The target is a ParB N-terminal domain-containing protein from Actinomycetes.

Target sequence: MTTNPLGLPLIDDVAGYAPRHEVTDPDKADDLAKDMAARGWQGAPLVVHRDYVQALTGVHRLAAAEEAEIAVPGVDVEELLAACDIDLWERRDSDLADLDLDEVLETLLAELPADVQTAYGIDLR

Starting minibinder: SRFRVIERFPGGLEVLFELENGVVFTAVIYYDESVMSEEEALEIAEERLRRVEANLREREERRQ

Every structure and outcome here comes from computation, and none has been measured.

Our first design makes two mutations in the binder, Y30F and E58Q. Y30, on the third strand, rests against the target's H21 and E22, while E58, on the helix, has no lasting contact. Predicted binding is about the same, so the starting sequence remains the running best. F30 keeps both neighbours and adds target R20, and Q58 stays out of contact, which suggests that the tyrosine hydroxyl matters little here.

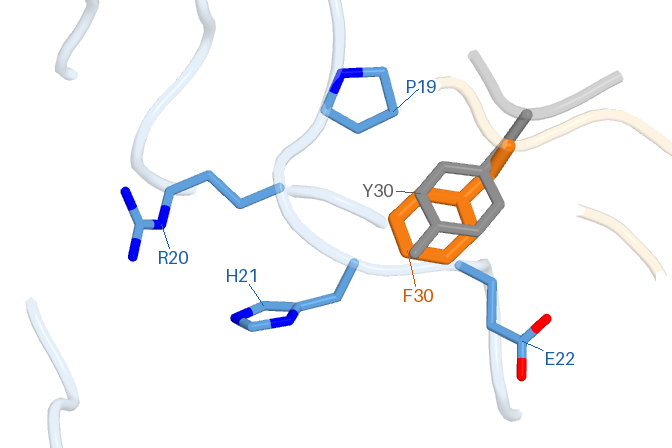
Y30F beside target P19, R20, H21 and E22, with the old side chain in gray, the new one in orange and target residues in blue. Only one of the repeated predictions is pictured each time, with dashes for its possible hydrogen bonds; the text goes by what most predictions agree on, which may be fewer bonds.

Next we pair R51H with N55E on the helix. Binder R51 leans on target V53, and N55 lies against target D51, hydrogen bonding to the backbone there and at R50. The pair is predicted to diminish binding. No reliable bound arrangement emerges, and we cannot separate the effects of the two mutations.

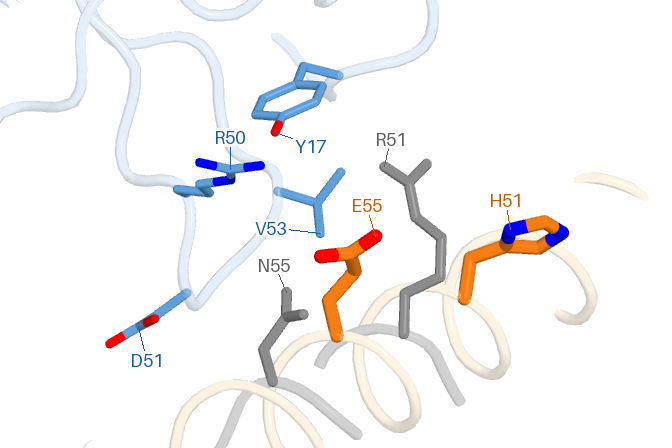
R51H and N55E with target Y17, R50, D51 and V53.

N55S changes only the asparagine that holds those two backbone hydrogen bonds. This mutation is expected to hurt, and the binder's placement becomes uncertain. Serine can form hydrogen bonds too, but it may be too short to reach the same partners.

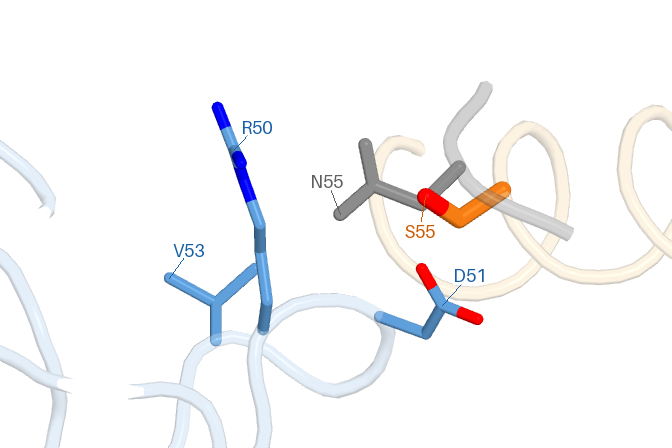
N55S near target R50, D51 and V53.

One helical turn along, we try R59K. The arginine forms salt bridges with the target's D51 and E78 and touches its W89. Predicted binding is essentially unchanged, and we keep arginine. Lysine preserves both bridges without the tryptophan contact, so the positive charge is probably what counts.

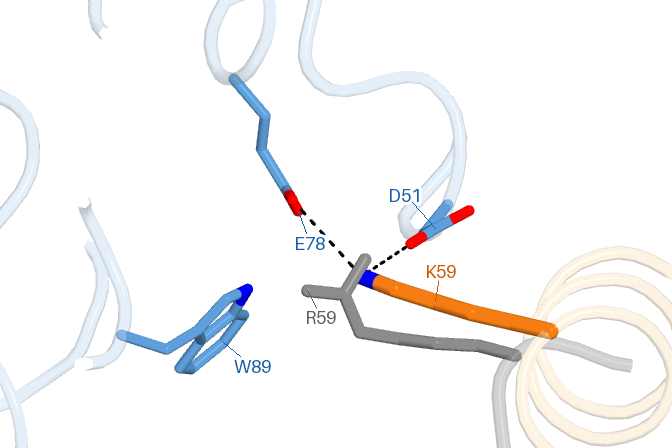
R59K with target D51, E78 and W89.

L56M replaces a helix leucine that nestles against target D51 and Y52. It is expected to neither help nor hurt, and leucine stays. Methionine meets the same two residues, although the binder shifts on the target. Another hydrophobic side chain of similar size seems acceptable here.

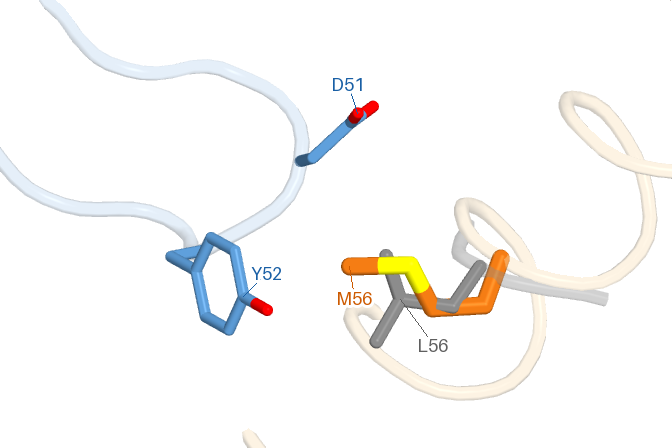
L56M beside target D51 and Y52.

Now consider V52K, at a binder valine that sits against the target's Y52 and V53. This design is expected to be a weaker binder. It gives no trustworthy complex to inspect, but a long, charged side chain is likely a poor match for an aromatic ring and a valine.

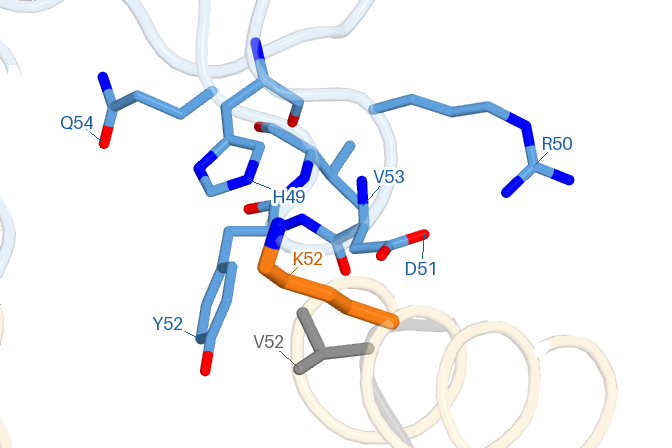
V52K with the target stretch from H49 to Q54.

With L56E we return to the leucine beside target D51 and Y52. Predicted binding is weaker, with no clear docking position. Unlike methionine, glutamate would give up hydrophobic contact and bring a negative charge near the target's aspartate, which may explain the difference.

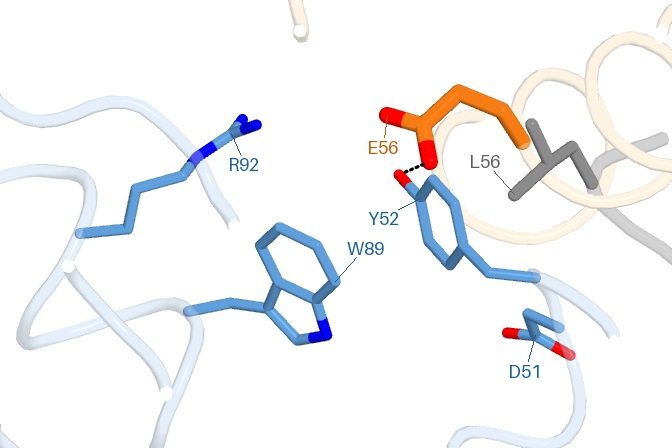
L56E with target D51, Y52, W89 and R92.

R48N shortens a helix residue that hydrogen bonds to target Q54 and to the backbone of target Y52. The mutation is predicted to boost binding, and this design becomes the running best. Yet N48 loses both bonds and only grazes target A18, so the contacts do not explain the gain.

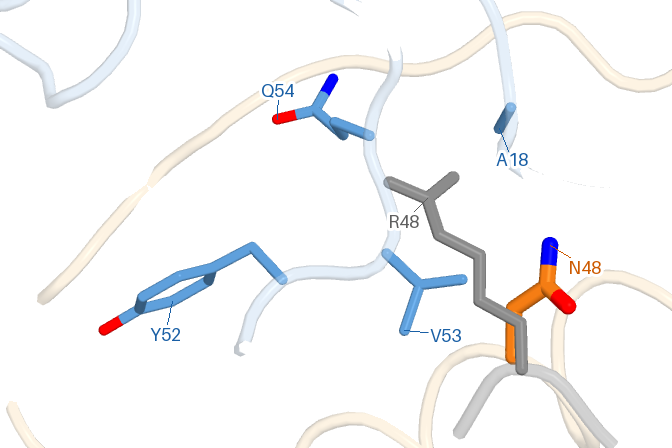
R48N among target A18, Y52, V53 and Q54.

Carrying N48 forward, we try T26E on the third strand. The threonine's backbone hydrogen bonds to target Q54 and D102, and its side chain also bonds to D102. Predicted binding is much weaker, and the binder cannot be placed with confidence. Glutamate probably trades a hydrogen bond for repulsion from that aspartate, perhaps disturbing the backbone bonds as well.

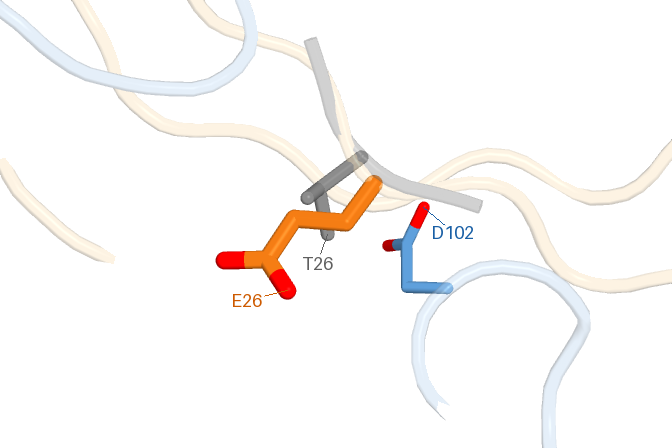
T26E next to target D102.

R51D reverses the charge of the binder arginine that leans on target V53. Predicted binding hardly moves, so the running best keeps R51. The aspartate only brushes V53, suggesting that neither this contact nor the positive charge contributes much.

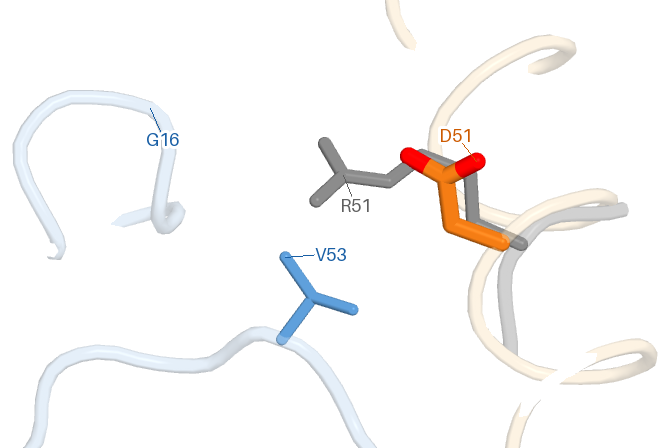
R51D with target G16 and V53.

On the second strand, L19Y changes a leucine that touches target Y52. The mutation is expected to hurt badly, and the modelled complex is unreliable. One plausible reading is that the space beside the target's tyrosine cannot take a second bulky ring with a polar tip.

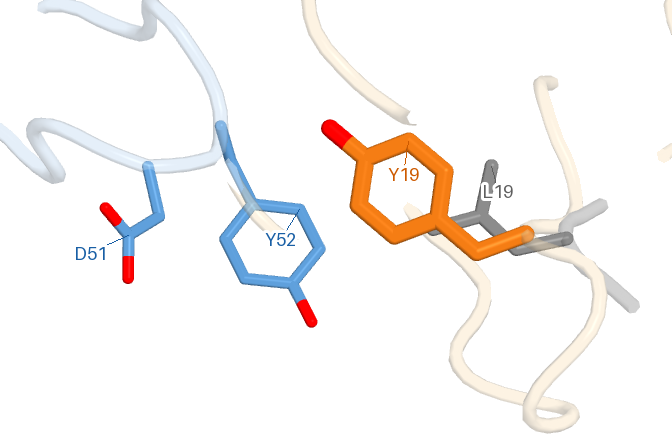
L19Y near target D51 and Y52.

The next design combines Y30T and N55D. In the running best, Y30 contacts the target's P19 and E22 and hydrogen bonds to its V23 backbone, while N55 rests on target D51 and bonds to its backbone. This is expected to be a far weaker binder. There is no dependable structure, and from this design alone either mutation could be responsible.

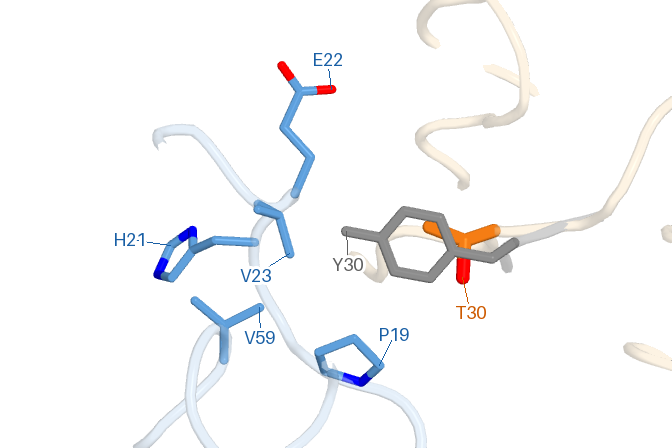
Y30T with target P19, H21, E22 and V23.

N55A and R59A together trim two helix side chains to methyl groups. N55 supplies the bond to the target's D51 backbone, and R59 the salt bridges to target D51 and E78. The pair is predicted to diminish binding sharply, leaving the binding mode unresolved. Alanine can make none of those interactions, a likely cause, though we cannot apportion the loss.

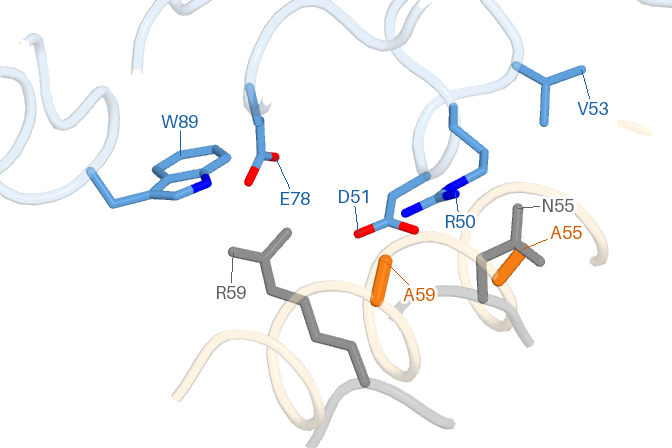
N55A and R59A with target R50, D51, V53, E78 and W89.

Now take N55D by itself, again at the asparagine bonded to the target's D51 backbone. Predicted binding is far weaker, with no convincing placement. Aspartate has nearly the same shape, but it lacks the amide's hydrogen bond donor and would put one acid beside another. Together with the serine result, this suggests the site needs a donor with the right reach. It also means N55D could account for the earlier loss alongside Y30T.

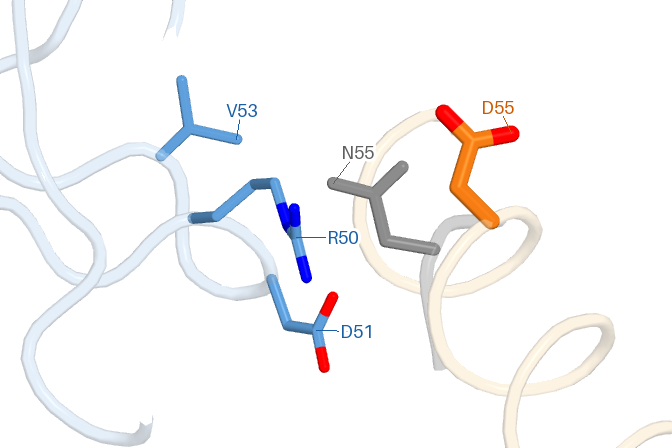
N55D beside target R50, D51 and V53.

Y30Q and V52I come as a pair. Binder Y30 touches target P19 and E22 and bonds to the V23 backbone, while binder V52 meets target Y52 and V53. Predicted binding is much stronger, and both mutations join N48 in the running best. Q30 keeps the backbone bond and lies against target E22 and V23. I52 keeps the valine's partners, and elsewhere binder N21 gains a hydrogen bond to target Y52. Isoleucine may fill the hydrophobic patch more fully, and flexible glutamine may fit the target's loop better, but neither is tested alone.

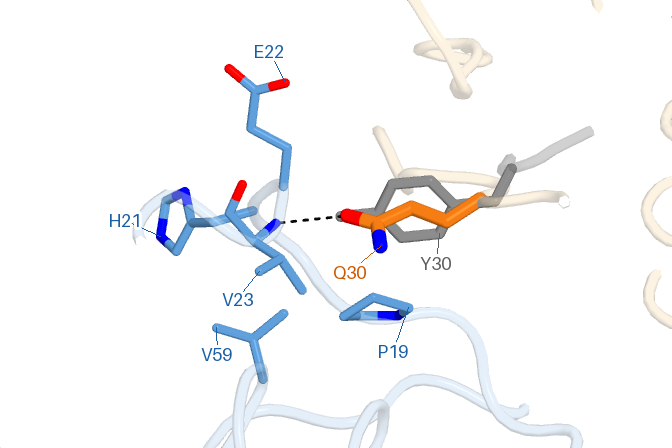
Y30Q with target P19, H21, E22 and V23.

From there, L19V revisits the strand leucine that touches target Y52. This mutation is expected to help, and we carry it forward. Valine still reaches the tyrosine, and binder A27 gains a contact with target A18. Given the L19Y result, room here seems limited, and a compact side chain well suited to a strand may let the sheet settle against the target.

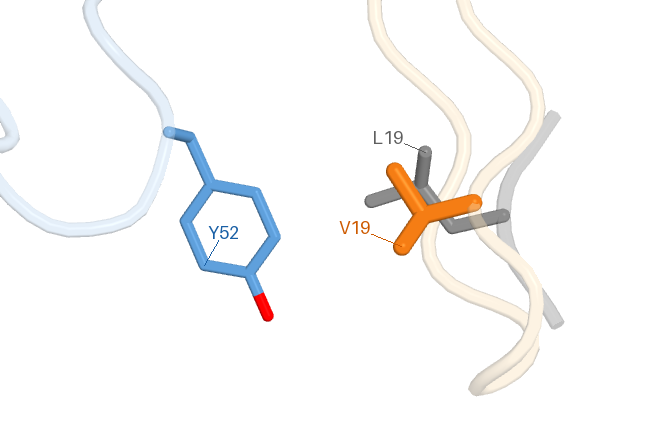
L19V next to target Y52.

Back on the helix, we combine L56R and R59K. The leucine sits against target D51 and Y52, and the arginine pairs with target D51 and E78. This design is expected to be a much weaker binder, and its position on the target is uncertain. R59K alone is neutral in the starting sequence, so suspicion falls on L56R, though it is not isolated. That would fit L56E and L56M, with the site preferring a hydrophobic residue to either charge.

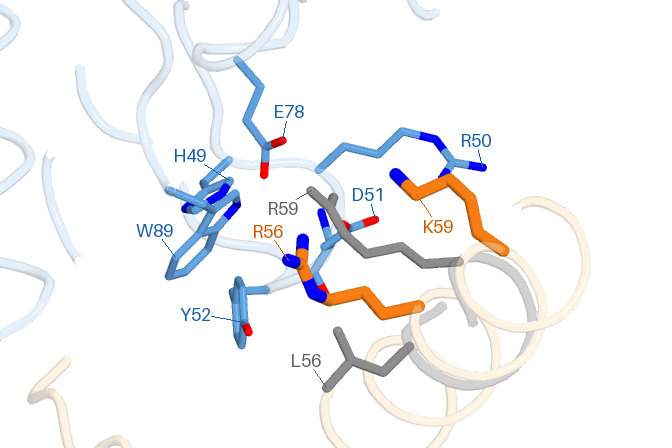
L56R and R59K with target R50, D51, Y52, E78 and W89.

The best design overall therefore carries L19V, Y30Q, R48N and V52I. Its predicted binding is far stronger than that of the start, and its interface is modelled with confidence.

Final sequence: SRFRVIERFPGGLEVLFEVENGVVFTAVIQYDESVMSEEEALEIAEENLRRIEANLREREERRQ

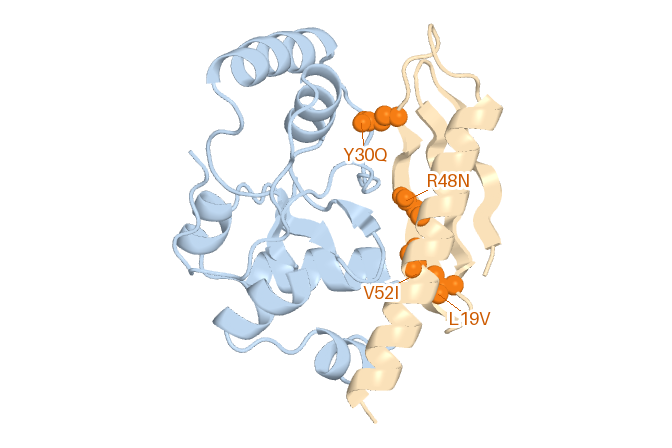
The whole final complex, with the target in pale blue, the binder in pale orange and the side chains that differ from the start as orange spheres.

So what does this target want from a binder? The predictions favor a closely fitted, mostly hydrophobic surface around target Y52, formed by the binder's V19, V23, F25, I52 and L56, with a hydrogen bond from N21. They favor a small aliphatic residue at binder position 19 and nonpolar ones at 52 and 56. Beside that patch, they favor asparagine at 55 to bond to the target's R50 and D51 backbone, and a positive charge at 59 to meet target D51 and E78.

Along the third strand, the preferred design keeps T26 against target Q54 and D102, pairs the backbone of V28 with target P19, and uses Q30 to bond to the target's V23 backbone. On the helix, asparagine is favored over arginine at 48, where it ends up touching target V53 and bonding to the backbone of target G16, while binder position 51 tolerates a charge reversal. What the predictions advise against is tyrosine at binder position 19, charge at 52 or 56, an acid at 26 or 55 facing the target's aspartates, and giving up the amide of N55.